Tuning a minibinder against a DUF3791 domain-containing protein from Clostridium tagluense

The surface this binder covers is mostly helical and strongly acidic, with a patch of aromatic and aliphatic side chains among the carboxylates. It belongs to a DUF3791 domain-containing protein from Clostridium tagluense, and a 92-residue minibinder meets it with its first two helices. All structures and binding outcomes here come from computation, not measurement.

Target sequence: MEDRQYFLIWCIEAVKRIKGISGSRVYNKLKECDCLKFIIDNYEVIHSESEEYIVEDIVEFCKNRGVLFK

Starting binder: NKKLESIKEFLDFLEDKVKRLEKKGEPTKKEIDRLAKAVTAILKQVEAKLKKKEEEDDDDDDDDEEKKFLKSLKKQARLIIRLIIKLSAQNQ

Folding the sequences together gives this model.
């Protein structure tokens, strides 16, 4: 697996743990708002952030595009 | 160009977040510091790309458009840094 694919999996697990929803629901929500592409394209900056800020940014990015995590 | 568009989206996202924090007036020092780090990292990325494009010495029209876009990203990143400095001064 490439480093970026491992990081995407890590992001899904982080959102799952912090938001308390299933991994498949997290993945589908990220795909729906193009957040998967956003994370991959900005990997170099995003992966250096702390877990709490990565999840916060993902949730807000998706909210700005009409996709809510509870 | 699609990767540069994603960088633009990230800068737009960070700019909006800084502006909302400015209006609410309650960012923690930790939040200010992490935003400064993120925007600075993006600025370094953009500057490196501009330097590489200038070294290629190429008359391709696509290169000129990309340089213009990169310069606009650089300008936006520097503006966001100014906003973060102002925000930091307001929440000392």
């Amino acid at each position: 697996m490439e480093d970026r694919q491992y990081f995407l999996i890590w992001c899904i697990e982080a959102v799952k743990r912090i938001k308390g929803i299933s991994g498949s629901r997290v993945y589908n929500k990220l795909k729906e708002c193009d957040c998967l592409k956003f994370i991959i394209d900005n990997y170099e900056v995003i992966h250096s952030e702390s877990e709490e800020y990565i999840v916060e940014d993902i949730v807000e990015f998706c909210k700005n595009r009409g996709v809510l995590f509870k | 160009n699609k990767k540069l568009e994603s960088i633009k989206e990230f800068l737009d996202f960070l700019e909006d977040k800084v502006k909302r924090l400015e209006k609410k007036g309650e960012p923690t020092k930790k939040e200010i510091d992490r935003l400064a780090k993120a925007v600075t990292a993006i600025l370094k990325q953009v500057e490196a790309k501009l330097k590489k494009k200038e070294e290629e010495d190429d008359d391709d029209d696509d290169d000129d458009e990309e340089k213009k876009f990169l310069k606009s990203l650089k300008k936006q990143a520097r503006l966001i840094i100014r906003l973060i400095i102002k925000l930091s001064a307001q929440n000392q």

Each step mutates the running best, initially the starting binder, and is compared with it. Mutations always refer to the binder.

Step 1 combines F10K and R20F in helix 1, and the variant is predicted to bind less avidly than the running best. F10 originally lies against the target's F38, N42, V45 and I46, while R20 forms a salt bridge with the target's E60. Neither replacement holds a steady contact, and the binder adopts a different pose. Putting a charge at a largely nonpolar patch and removing one beside a carboxylate could both hurt, but their effects cannot be separated.

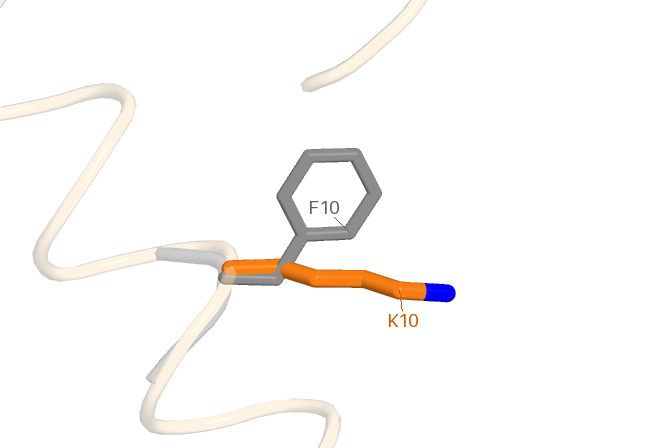
F10K, with the old binder laid onto the new pose and no target residue near enough to draw; close-ups show the old side chain in gray, the new in orange and target residues in blue. In every panel, a dashed line is a polar contact in that particular model; the description keeps to bonds found in a majority of the models.

Step 2 is R34K in helix 2, and scoring predicts much poorer binding. R34 bridges the target's E49 and D57 and rests against its Y53. With lysine, no reliable pose emerges. The charge is unchanged, so arginine's longer reach and broad guanidinium group may be what counts.

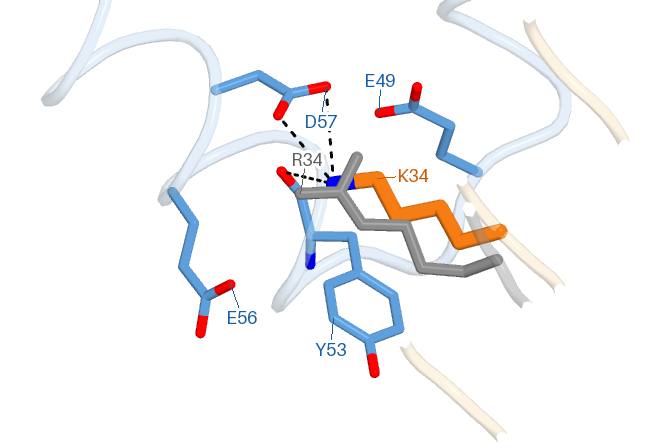
R34K with target residues E49, Y53, E56 and D57.

Step 3 is S6V in helix 1, upon which the complex is predicted to form far less readily. S6 hydrogen-bonds to the target's K37 and D41, with a further backbone-mediated bond to N42. The variant cannot be placed with confidence. Valine lacks the hydroxyl and adds branched bulk, which probably suits this polar spot badly.

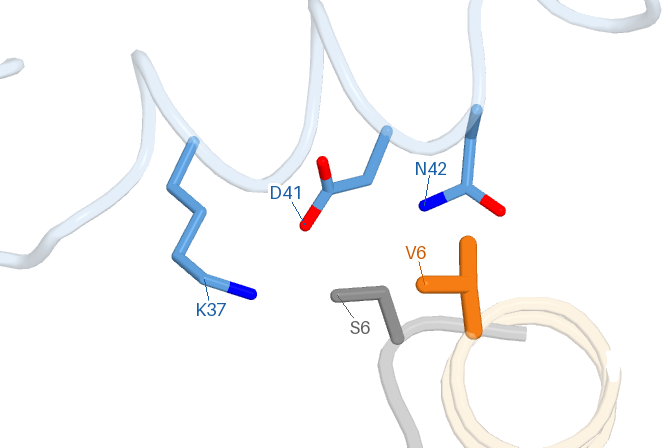
S6V with target residues K37, D41 and N42.

Step 4 pairs F10L with A38Q, a combination predicted to be very harmful to binding. Leucine offers the target's nonpolar patch less surface than F10 does, and glutamine enlarges a helix 2 residue that only grazes the target's V45 and E49. The pose becomes uncertain, and either mutation could be responsible.

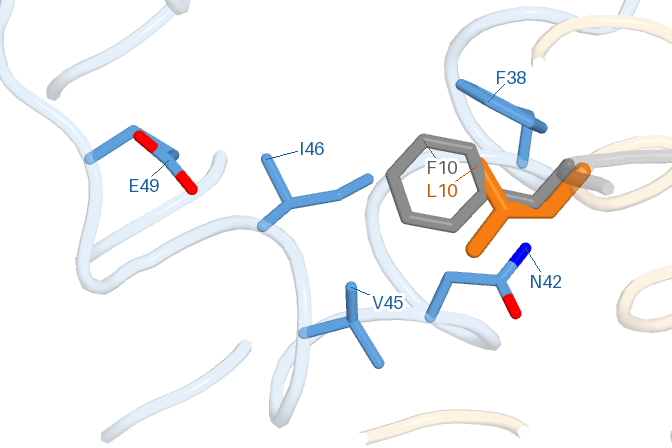
F10L with target residues F38, N42, V45, I46 and E49.

Step 5, F10L with K30R, is predicted to be strongly affinity-lowering. K30, in helix 2, forms a salt bridge with the target's E52 and leans on its Y53. Arginine could in principle do both, but there is no dependable model to check. Because F10L comes along too, this says little about K30R itself.

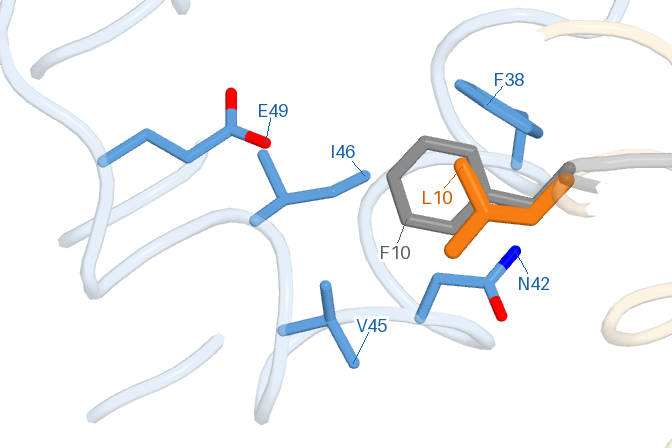
F10L with target residues F38, N42, V45, I46 and E49.

Step 6 tests F10V alone, and the variant is expected to bind far less avidly than the running best. No convincing pose is found. Valine is hydrophobic but short, and presumably cannot span the target's F38, N42, V45 and I46 as the phenyl ring does.

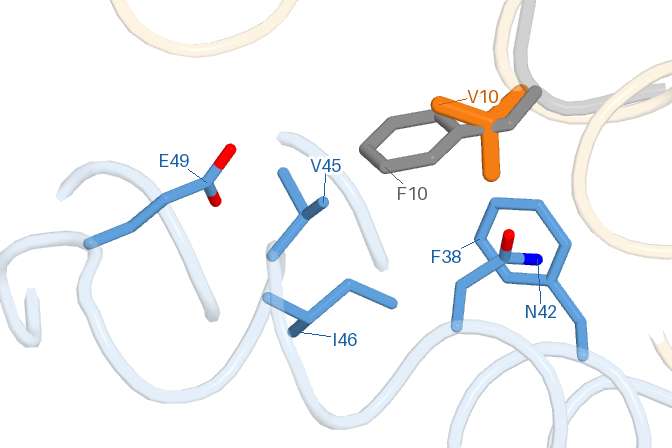
F10V, with the variant laid onto the earlier design's pose, beside target residues F38, N42, V45, I46 and E49.

Step 7 is K30Y, for which scoring predicts much weaker binding. Tyrosine might still lie against the target's Y53, but it cannot form lysine's salt bridge with E52. The binder's placement is unresolved, so both the lost charge and the rigid bulk remain possible causes.

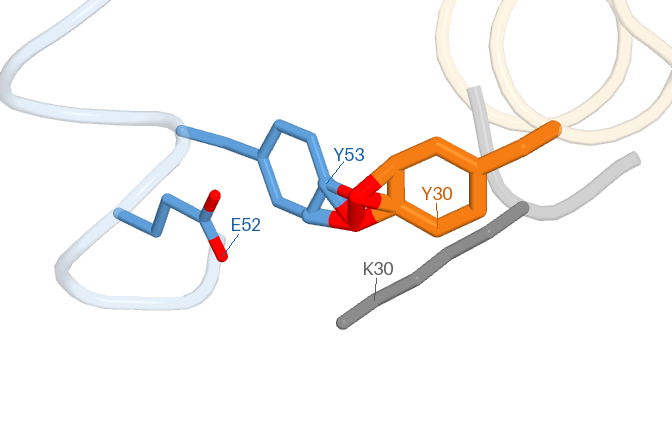
K30Y with target residues E52 and Y53.

Step 8 introduces E9K in helix 1, and the complex is expected to form much less readily. E9 pairs with the target's R65, and the lysine variant has no trustworthy pose. The likely reason is that attraction becomes repulsion: even on an acidic target, the nearest charge can be positive.

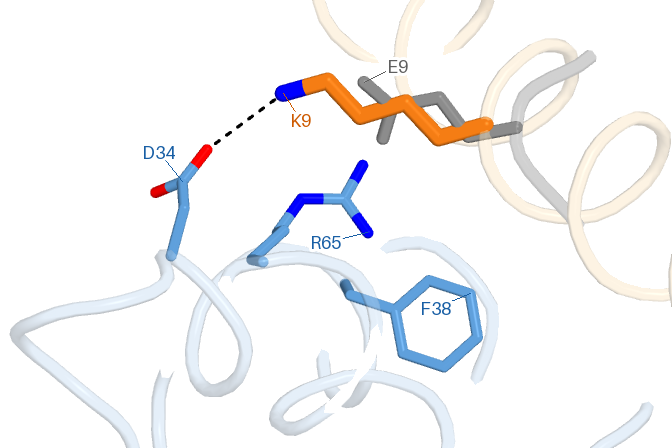
E9K with target residues D34, F38 and R65.

Step 9, A38Y, is modelled as very harmful to binding. The binder's A38 makes only glancing contact with the target's V45 and E49, and with tyrosine the complex is no longer well defined. A faint contact need not mean spare room, and the ring may simply not fit.

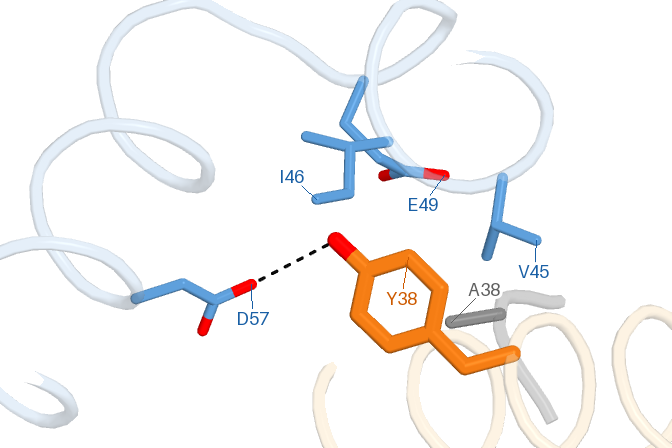
A38Y with target residues V45, I46, E49 and D57.

Step 10 combines K2T in helix 1 with E31D in helix 2, and is predicted to be strongly affinity-enhancing. T2, like K2, only brushes the target's K37 and D41. E31 hydrogen-bonds to the target's Y53 but sits near the like-charged E56. The shorter D31 keeps a hydrogen bond to Y53, adds one involving backbone, and no longer crowds E56. Meanwhile, the binder's N1 gains contact and a backbone hydrogen bond with the target's K37, as S6 loses its bond to that residue. Relief of repulsion is a plausible contributor, though neither mutation is tested alone. Both are carried forward in the new running best.

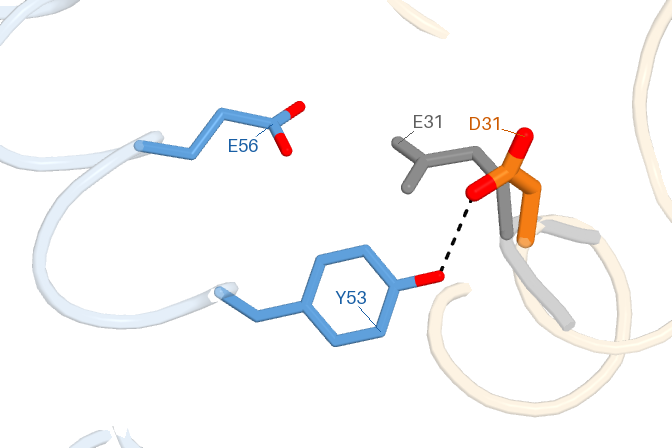
E31D with target residues Y53 and E56.

Step 11 is R34Y, and this variant is predicted to bind less avidly than the running best. Tyrosine lies against the same target residues as arginine, E49, Y53 and D57, and hydrogen-bonds to D57, but both salt bridges disappear. The binder's K17 also loses the target's E56, and its I42 loses the target's V45. The ring seems to fill the space without fully replacing the charged interactions.

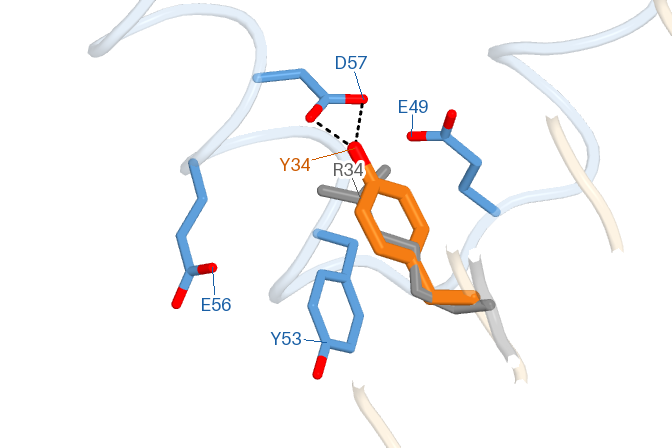
R34Y with target residues E49, Y53, E56 and D57.

Step 12 makes F13M in helix 1, and scoring predicts better binding. F13 contacts the target's D57, E60 and F61. Methionine keeps these and also reaches the target's F38, perhaps because a flexible chain settles between aromatic rings more easily. Around it, the binder's E9 gains contact with F61, F10 with D57, and R34 adds a salt bridge to E56. The binder's K3 is also no longer near the target's like-charged R4. Although the K17 bridge to the target's D57 and the I42 contact with its V45 are absent, F13M joins the running best.

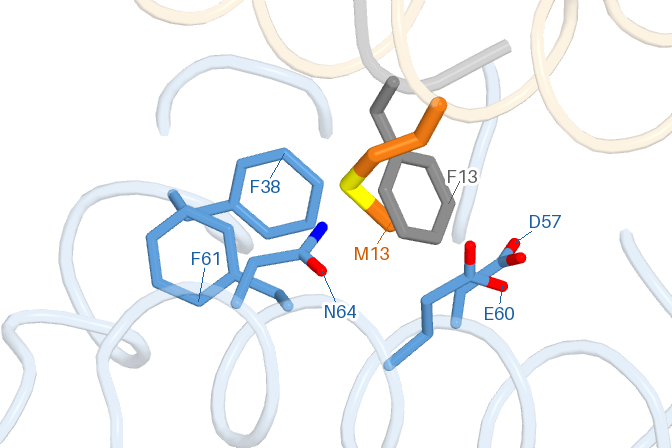
F13M with target residues F38, D57, E60, F61 and N64.

Step 13 pairs F10L with K17R in helix 1, upon which the complex is predicted to form far less readily. Leucine retains the target's F38, N42 and V45 but loses I46 and D57. Arginine extends K17's salt bridge with the target's E56 to include D57 and E60. Elsewhere, the binder's D31 loses its backbone-mediated bond to Y53, and R34 its bridge to E56. Whatever the new salt bridges contribute, they do not rescue the pair.

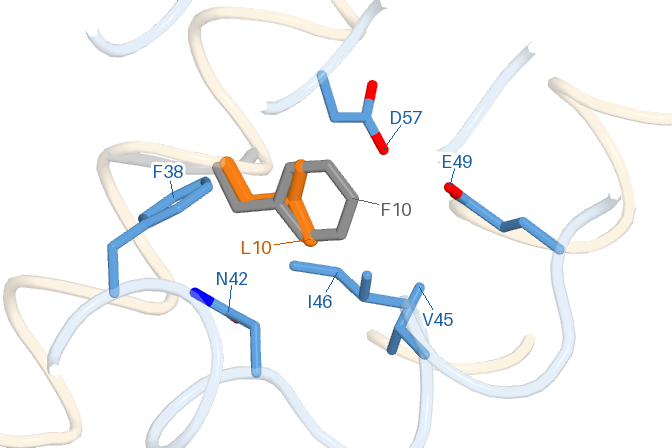
F10L with target residues F38, N42, V45, I46, E49 and D57.

Step 14 isolates F10L, which is computed to be very harmful to binding. Leucine still touches the target's F38, N42, V45 and I46, losing only D57, but its neighbors rearrange. The binder's K3 and S6 let go of the target's D41, S6 turns to F38 and N42, and E9 hydrogen-bonds to N64. The phenyl ring may therefore seat helix 1 as well as bury surface. F10L alone could account for the earlier losses that include it.

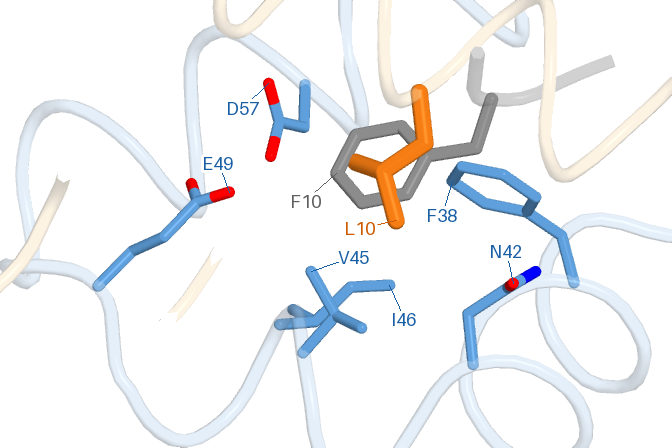
F10L with target residues F38, N42, V45, I46, E49 and D57.

Step 15, R34L, is predicted to be strongly affinity-lowering. Leucine keeps contact with the target's Y53 but gives up the salt bridges to E49, E56 and D57. The binder's K30 and D31 also lose some of their hold on Y53, while K17 regains the target's D57. A short nonpolar chain apparently does little among these carboxylates.

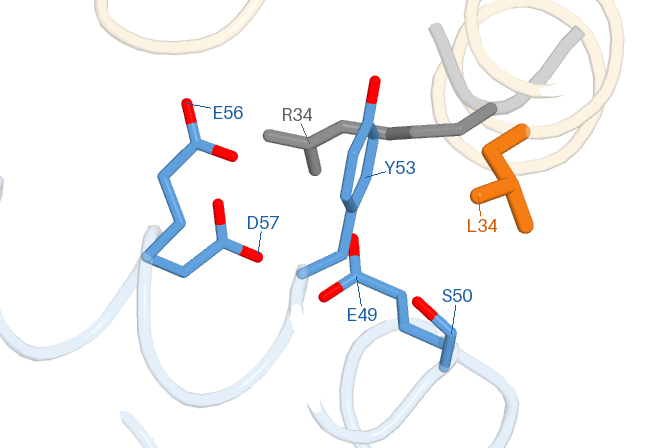
R34L with target residues E49, S50, Y53, E56 and D57.

Step 16 tries R34K in the current background, and the variant is expected to bind far less avidly than the running best. Lysine keeps the target's Y53 and D57 but misses E49 and E56, and the binder's D31 loses its backbone-mediated bond to Y53. This supports the idea that positive charge is not enough without reach across the site.

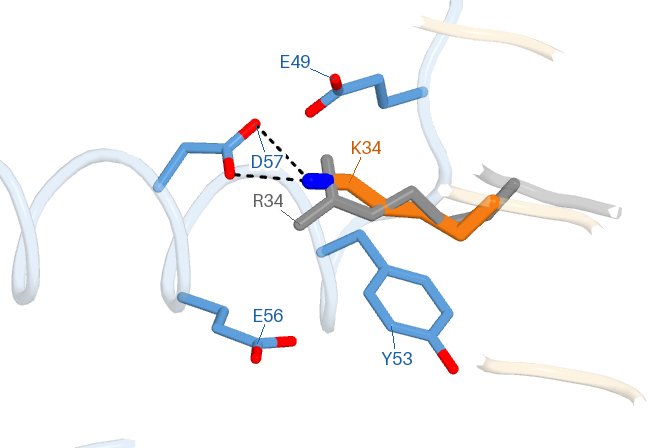
R34K with target residues E49, Y53, E56 and D57.

Step 17 combines R34Y with A36G in helix 2, and scoring predicts essentially unchanged binding. Tyrosine again trades the salt bridges for contact with the target's E49, Y53 and D57 and a hydrogen bond to D57. Neither A36 nor G36 touches the target consistently. The contacts do not explain why this fares better than step 11, and both A36G and F13M distinguish the two variants. The running best stays as it is.

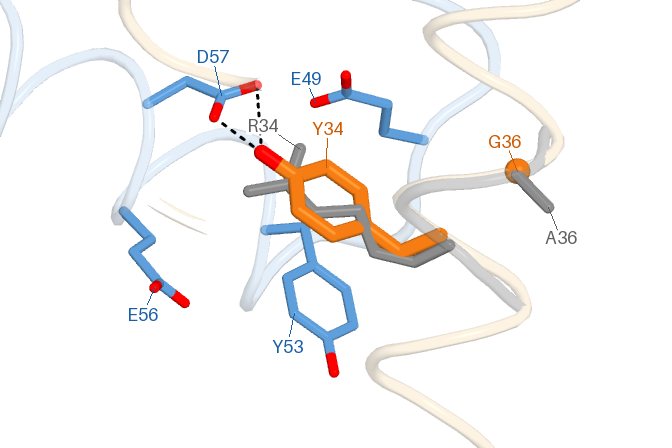
R34Y and A36G with target residues E49, Y53, E56 and D57.

Step 18 puts F10L and R34Y together, and the complex is expected to form much less readily. The pair removes both the ring on the target's nonpolar patch and the arginine among its carboxylates, leaving no credible pose. This is consistent with the cost of F10L alone, so tyrosine's share is unclear.

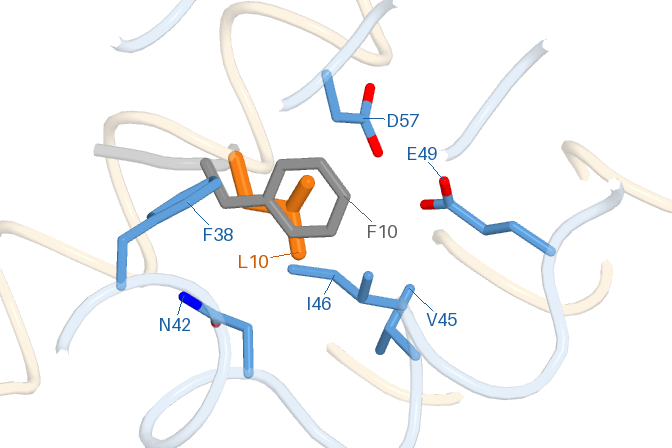
F10L with target residues F38, N42, V45, I46, E49 and D57.

The best design overall comes from step 12 and carries K2T, F13M and E31D. Its interface is confidently modelled, and it is predicted to bind far better than the starting binder.

Final binder: NTKLESIKEFLDMLEDKVKRLEKKGEPTKKDIDRLAKAVTAILKQVEAKLKKKEEEDDDDDDDDEEKKFLKSLKKQARLIIRLIIKLSAQNQ

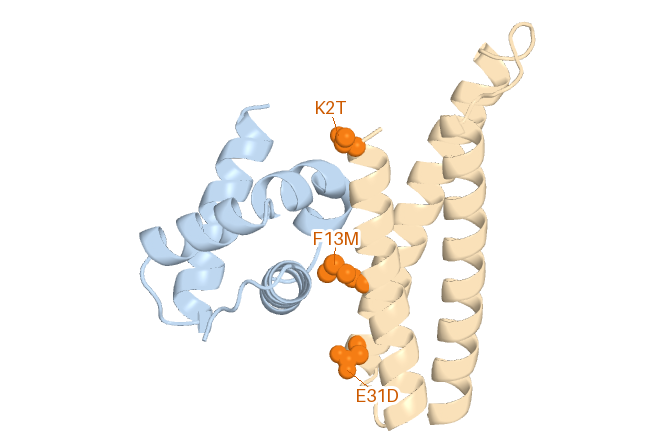
The whole final complex, with the target in pale blue, the binder in pale orange and side chains that differ from the start as orange spheres.

The predictions favor an interface built around binder positions 10 and 34. Position 10 wants phenylalanine across the target's F38, N42, V45 and I46, with methionine next to it at 13, reaching the target's F38 and F61. Position 34 is best served by arginine, which lies against the target's Y53 and bridges E49, E56 and D57. Tyrosine covers much of that site and breaks even in one combination, but is never an improvement.

Around these anchors, the models favor a small polar serine at 6 for the target's D41, an acid at 9 for its R65, and lysine over tyrosine at 30 beside its Y53. Aspartate at 31 is favored together with threonine at 2. The binder's K17 and R20 pair with the target's E56 and E60, though neither is tested alone. The predictions argue against smaller aliphatic residues at 10, lysine or leucine at 34, valine at 6, charge reversal at 9 and a bulky ring at 38.